The target is a bacterial DUF4329 domain-containing protein.

Target sequence: MQDGGEADVGRQIAVLAMFGLMACASAGGAQAPKQRGSDAARSNSAAVRAAEAVVVAPEVLEGWRFLYQFITEVEFVLCLEGEQREDGVLYIDGFRLARMEEASISSVRYQPCQGPRYVGTAHNHPPVEGAGNLCYRSVPDRQSFEMDPRAIVDVVLCGEDKHLWVLKDGRTGGRGLDPE

Starting minibinder: MLEKLFELFDAINKYSTEDYKIYAIKPSKDPDTGEPVQKLIFKDKKTGELVAIISVYDDDEGLSFEVEDLEE

Structure prediction before any mutation:
């Protein structure tokens, strides 16, 4: 390493490093609370995880079902809206269609989601004749999620009443998922 | 085809704002033709008042939709 760390970054990167450093320092998040030996909470975690990690409002689920059924020729992106409440559960209570620039059955290019209530994106995997399980995340999907510091959740719409969600800490869930 | 889909997207986005949200999607029938229609119902988040209804038809001639803006 020929650099001292700060010399090889420009002014823009130094600002980003300040944000990254501020986020790490302010969060204290390197220490996960669950590593403090919350075994009693962990013994209940299966039922709690199933019920509490992500809650999607009924009207949002209906919108997802409608869009999934109606738009089968291209991928589309929803900018999800919601809040993480005091109980640690993410509530998704709205969405907007992302402003899409290009879309095909296997890809979409869109303008970044904005707004104070943005919590992540959803995109669809359109049904393809003969396709198997559509409830998966590609490498680009995972990378886009990890690179978006404002996103809390990543959602794949993969059937009429099927979706997969993933949180930054790796927890997953959804509706209609096949355990295979 | 894609143009009609993007026009529907724009209409949905017009009523999917910080102040409005999609409240319901109700299957219905056109009162004149009996054709199936899906009604997207948008309400003001604070007052609960109806602000728009988008009626979506998908038949042999393709996608069409109608917007009833209740806020004028």
């Amino acid at each position: 390493m020929q650099d001292g760390g700060e010399a090889d970054v420009g002014r823009q990167i130094a600002v980003l490093a300040m944000f990254g450093l501020m986020a790490c320092a302010s969060a204290g998040g390197a220490q996960a609370p669950k590593q403090r030996g919350s075994d009693a909470a962990r013994s209940n975690s299966a039922a709690v995880r199933a019920a509490e990690a992500v809650v999607v409002a009924p009207e949002v689920l209906e919108g997802w079902r409608f869009l999934y059924q109606f738009i089968t020729e291209v991928e589309f992106v929803l900018c999800l809206e919601g809040e993480q409440r005091e109980d640690g559960v993410l509530y998704i209570d709205g969405f907007r269609l992302a402003r899409m620039e290009e879309a095909s059955i296997s890809s979409v290019r869109y303008q970044p989601c904005q707004g104070p209530r943005y919590v992540g994106t959803a995109h669809n995997h359109p049904p393809v004749e003969g396709a198997g399980n559509l409830c998966y995340r590609s490498v680009p999907d995972r990378q886009s999620f990890e690179m978006d510091p404002r996103a809390i959740v990543d959602v794949v719409l993969c059937g009429e009443d099927k979706h997969l969600w993933v949180l930054k800490d790796g927890r997953t869930g959804g509706r209609g998922l096949d355990p295979e | 085809m894609l143009e009609k889909l993007f026009e529907l997207f724009d209409a949905i986005n017009k009523y999917s704002t910080e102040d409005y949200k999609i409240y319901a999607i109700k299957p219905s029938k056109d009162p004149d033709t009996g054709e199936p229609v899906q009604k997207l119902i948008f309400k003001d988040k604070k007052t609960g008042e109806l602000v728009a209804i988008i009626s979506v038809y998908d038949d042999d001639e393709g996608l069409s939709f109608e917007v009833e803006d209740l806020e004028e």

Every structure and effect described here is a computer prediction, not a measurement.

Assume we change the binder's L to A at position 8 and L to I at position 63. Is binding predicted to drop?

Result: Yes, it is predicted to drop. The substitutions shorten a side chain in the first helix and reshape one in the fifth strand. Neither this design nor the start docks convincingly, so contacts cannot explain the decline. The start remains our baseline.

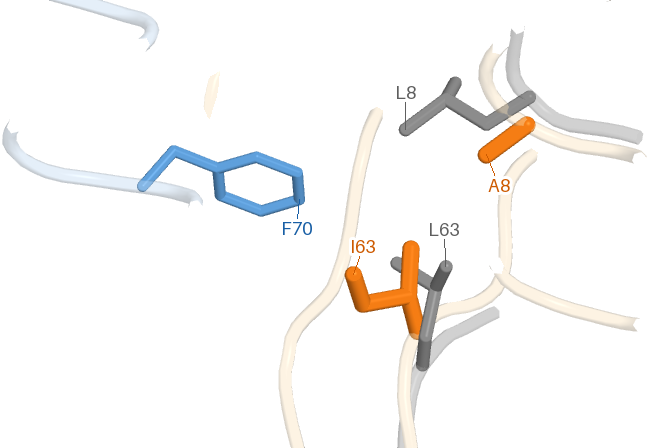
L to A at 8 and L to I at 63 near target F70, with the old binder overlaid on the new pose (old side chains gray, new orange, target blue). Here and below, any dashes link polar atoms that lie close in one sampled model; a bond that most other predictions lack is treated as absent in the text.

If we introduce D to E at position 58, should we expect improvement?

Result: No, expect no meaningful change. This fourth-strand residue lengthens but keeps its charge, and the binder's placement stays uncertain. The baseline stands.

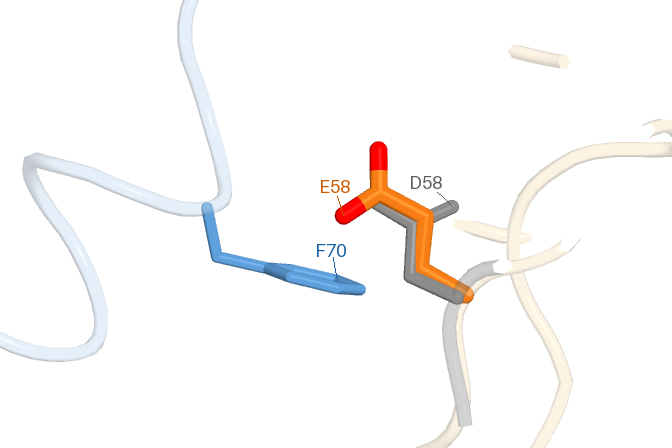
D to E at 58, with target F70.

True or false: with N to Q at position 13, the binder is predicted to bind less well than the baseline.

Result: False; predicted binding is far better. The binder now has a well-defined pose, with Q13 in its first helix resting against target R99. Glutamine's extra carbon may help it reach that loop. This becomes the baseline.

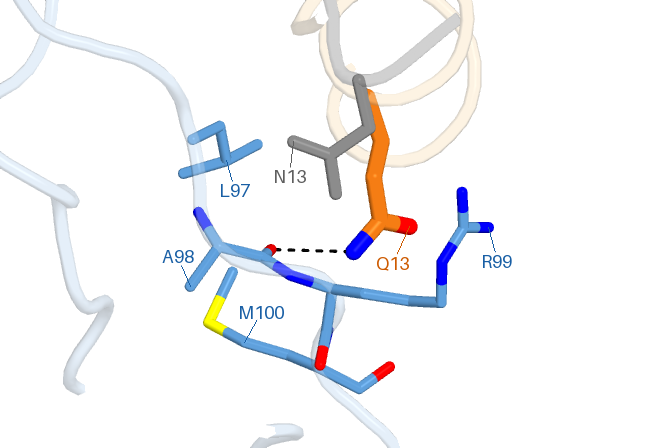
N to Q at 13 beside target L97, A98, R99 and M100, with the old binder overlaid on the new pose.

A to G at position 24: keep or toss?

Result: Toss; predicted binding worsens sharply. A24, in the binder's first strand, sits against E62 and F66 on a target helix. Glycine removes that methyl group and loosens the backbone, either of which might explain why this design loses its reliable pose.

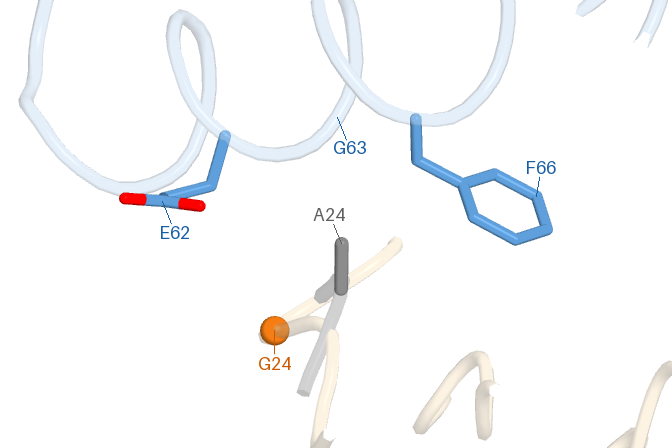
A to G at 24, with target E62, G63 and F66.

Assume D to E at position 58 is introduced into the current baseline. Is binding predicted to drop?

Result: No, it is predicted to stay level. D58 only grazes target F70, and glutamate finds no lasting partner, suggesting this position contributes little. We retain D58.

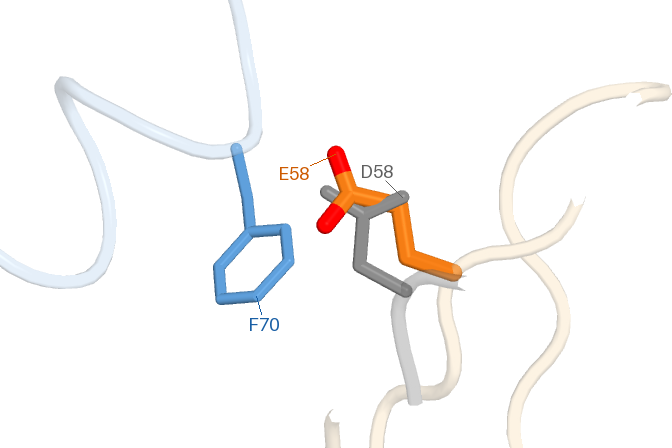
D to E at 58, near target F70.

If we introduce S to N at position 16, should we expect improvement?

Result: No, expect a decline. In this binder loop, both residues touch target R96 and L97 and hydrogen-bond to the L97 backbone. Binder I22 even gains contact with R96. The contacts don't account for the loss, though a larger side chain may fit less comfortably. Serine stays.

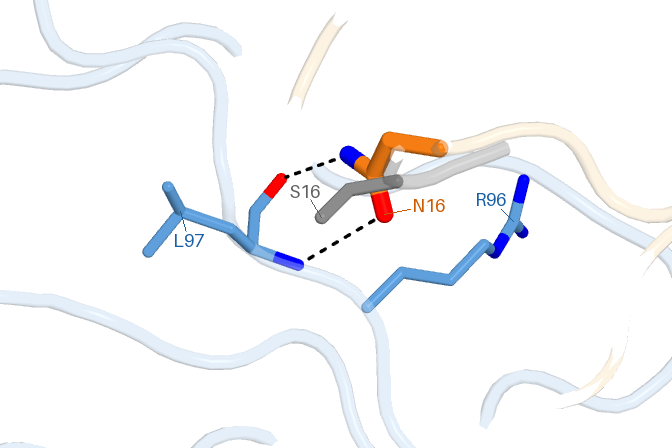
S to N at 16, with target R96 and L97.

True or false: with L to P at position 2, F to H at 9, S to Y at 16 and E to D at 18, predicted binding falls below the baseline.

Result: True, and by a wide margin, so we discard it. No dependable pose remains. In the baseline, binder L2 touches target E73, E18 skims the surface, and F9 nestles among target I71, F76, L97 and M100. Polar histidine may suit that greasy patch poorly, and tyrosine may crowd position 16, but no single substitution can be blamed.

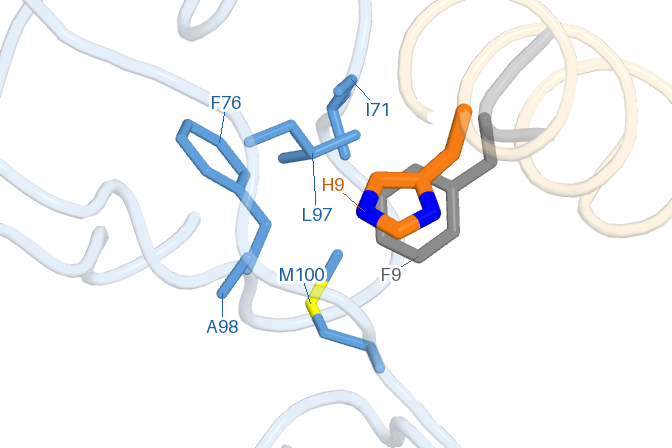
F to H at 9, overlaid on the earlier pose, with target I71, F76, L97, A98 and M100.

K to E at position 45: keep or toss?

Result: Toss; predicted binding is much worse. K45 reaches from a binder loop to form a salt bridge with target E81. Reversing its charge probably turns attraction into repulsion, and the pose becomes uncertain.

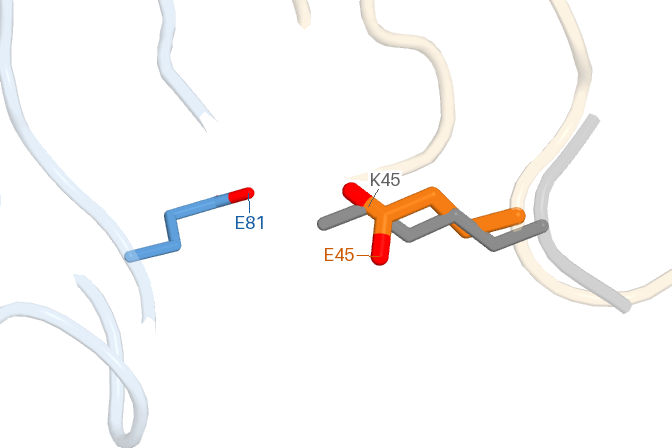
K to E at 45, overlaid on the earlier pose, with target E81.

Assume we introduce I to V at position 12, Q to D at 13, E to D at 18 and L to V at 40. Is binding predicted to drop?

Result: Yes, steeply, and the baseline stands. Binder I12, Q13 and L40 lie against target L97, R99 and F66, respectively. All four substitutions shorten side chains, so lost reach could explain why the design no longer docks clearly. Their separate effects are unknown.

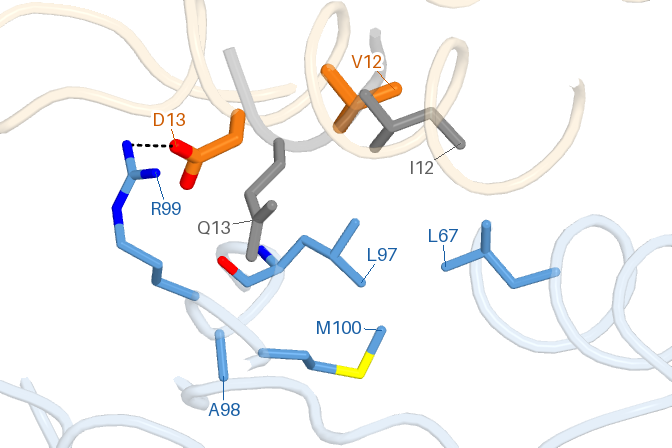
Q to D at 13 and I to V at 12, with target L67, L97, A98, R99 and M100.

If we introduce F to L at position 9, should we expect improvement?

Result: Yes, improvement is expected. Leucine gives up target F76 but still meets I71, L97 and M100. Nearby, binder L5 gains contact with target E73 and binder L8 with I71, while binder I22 reaches R96. A smaller, still hydrophobic side chain seems to let the first helix settle more closely. This is the new baseline.

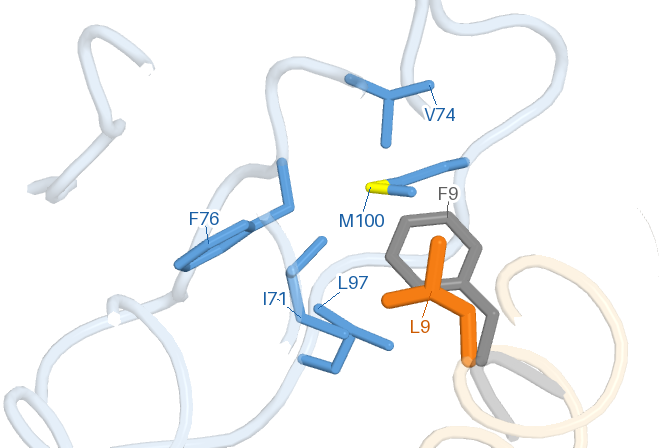
F to L at 9, with target I71, V74, F76, L97 and M100.

True or false: with F to V at position 6 and Q to V at 38, the design is predicted to bind less well.

Result: True, far less well, and we set it aside. Binder F6, in the first helix, covers target V74. Q38, in the third strand, leans on target F66 and F70 and hydrogen-bonds to Q69. Valine is shorter than both and has no polar group. Either substitution could be behind the loss of a clear pose.

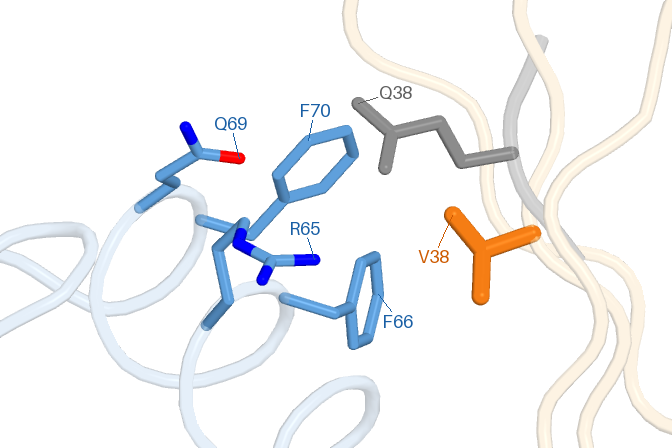
Q to V at 38, with target R65, F66, Q69 and F70.

L to S at position 2 and L to Q at 5: keep or toss?

Result: Keep; predicted binding improves, giving a new baseline. Where L2 simply touched target E73, S2 hydrogen-bonds to it through the binder's backbone. Q5 loses leucine's contact with V74 but stays against I71 and E73, adding hydrogen bonds to the side chains and backbone of T72 and E73. Binder S16 slips off R96. Polar partners appear to suit this target loop, though the two substitutions share the credit.

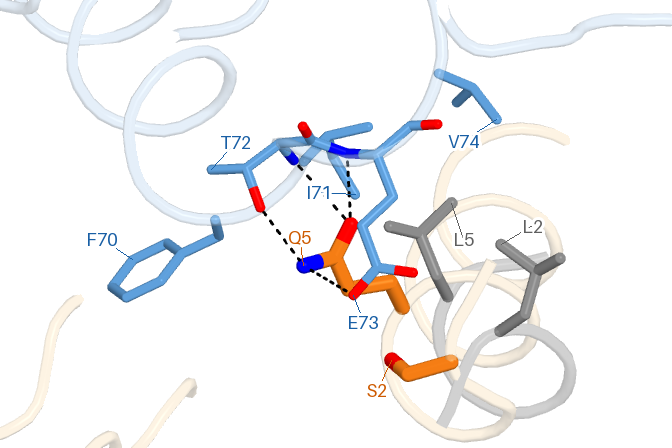
L to Q at 5 and L to S at 2, with target F70, I71, T72, E73 and V74.

Assume Q to S at position 38 is introduced. Is binding predicted to drop?

Result: No, it is predicted to hold level. Serine still touches target F66 and F70 but loses the hydrogen bond to Q69, and binder A24 leaves F66. That hydrogen bond therefore looks dispensable. The baseline retains Q38.

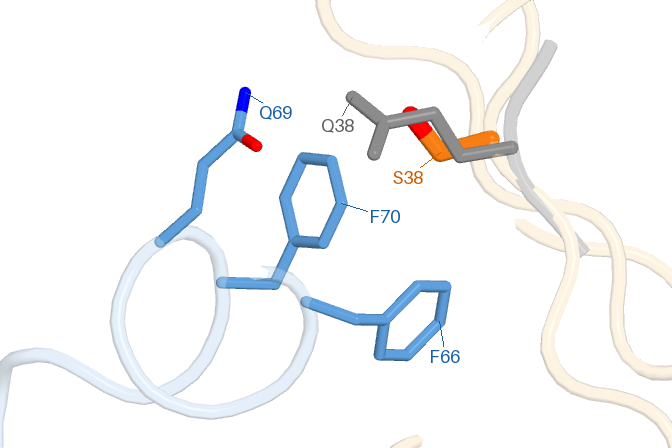
Q to S at 38, with target F66, Q69 and F70.

If we introduce K to N at position 45, should we expect improvement?

Result: No, expect little change. The salt bridge to target E81 disappears, as do binder K21's bridge to E59 and A24's contact with F66. Since neutral asparagine is tolerated, glutamate's earlier penalty probably reflects repulsion more than a missing bridge. K45 stays.

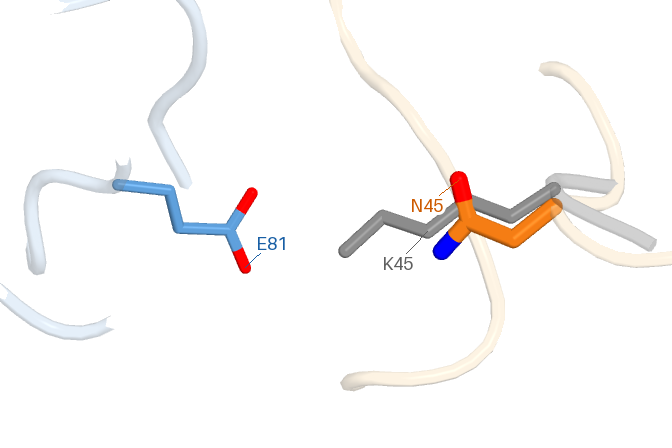
K to N at 45, with target E81.

True or false: with S to L at position 16, predicted binding is weaker than the baseline's.

Result: True, it is weaker, so we retain serine. Leucine trades target L97 for F95 and R96. Binder I25 gains E62 and F66, but L9 loses M100, I12 loses L97, and K21 loses its bridge to E59. The added bulk seems to push the first helix off its hydrophobic patch.

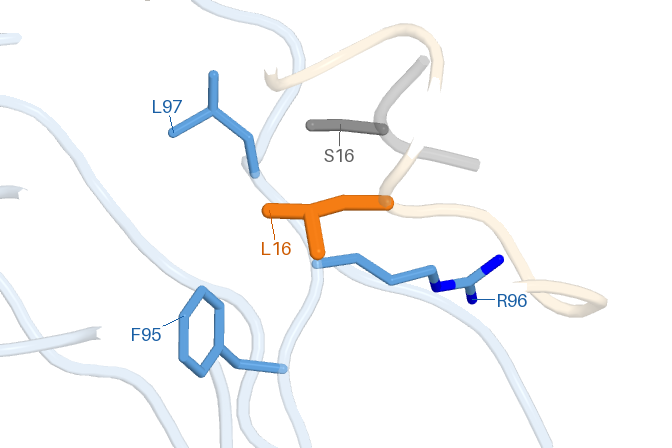
S to L at 16, with target F95, R96 and L97.

K to P at position 26: keep or toss?

Result: Either; predicted binding is essentially unaffected. In this binder loop, lysine brushes target E62 and proline brushes R65, while binder S16 regains R96. Such glancing contacts apparently matter little, and the baseline is unchanged.

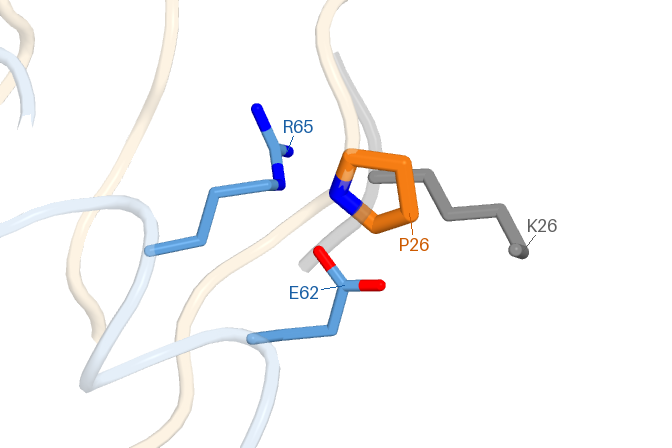
K to P at 26, with target E62 and R65.

Assume we introduce Y to M at position 23, A to G at 24, K to P at 26 and L to F at 63. Is binding predicted to drop?

Result: No, it is predicted to rise, and all four carry forward. Binder M23 and F63 keep their predecessors' partners, target E59 and F70. G24 exchanges alanine's contacts with E62 and F66 for a backbone-to-backbone hydrogen bond with E59, and P26 settles against E62. Binder L8, I12 and K21 gain contacts with F70, L67 and E59, respectively, while I22 loses R96.

Glycine may let the strand approach the target helix more closely in this setting. Alone, on an earlier baseline, it did badly, so its effect seems to depend on context, and no one substitution earns the credit.

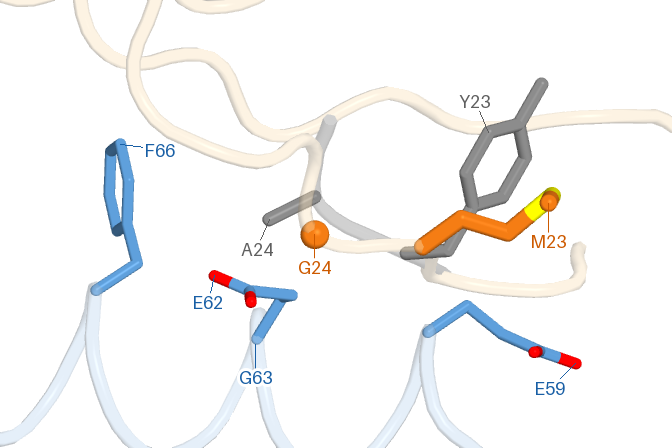
A to G at 24 and Y to M at 23, with target E59, E62, G63 and F66.

This design is the best overall, with a confidently modelled interface and far better predicted binding than the start.

Final sequence: MSEKQFELLDAIQKYSTEDYKIMGIPPSKDPDTGEPVQKLIFKDKKTGELVAIISVYDDDEGFSFEVEDLEE

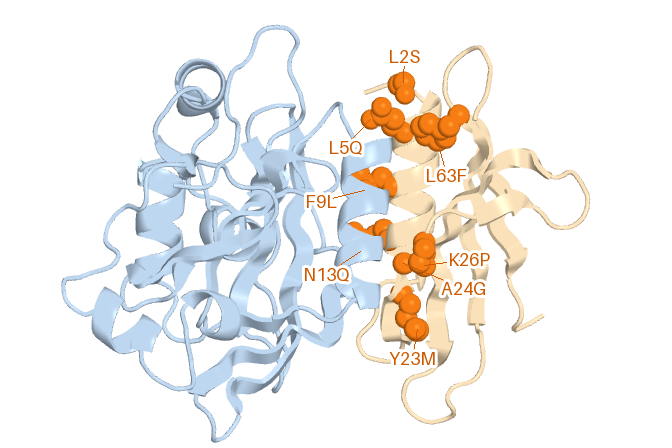
The final complex, with the target pale blue, the binder pale orange and side chains that differ from the start as orange spheres.

So what does this target want? The predictions favor hydrophobic coverage of two neighboring areas. Binder L8, L9 and I12 cover target L67, F70, I71, L97 and M100, with leucine preferred over phenylalanine at 9. Binder L40, V56 and F63 cover target F66 and F70, helped by glutamine or serine at 38.

Around those areas, the predictions favor well-placed polar groups. Binder S2 and Q5 engage the target's T72 and E73 loop, while Q13 and a small S16 hydrogen-bond to the backbone of target L97. Binder K21 pairs with target E59, and G24 bonds to its backbone, though glycine is favored only alongside the accompanying substitutions.

The models argue against enlarging position 16, placing a negative charge at 45 opposite target E81, or shortening several interface side chains together. Lysine and neutral asparagine both serve at 45, and aspartate and glutamate look interchangeable at 58.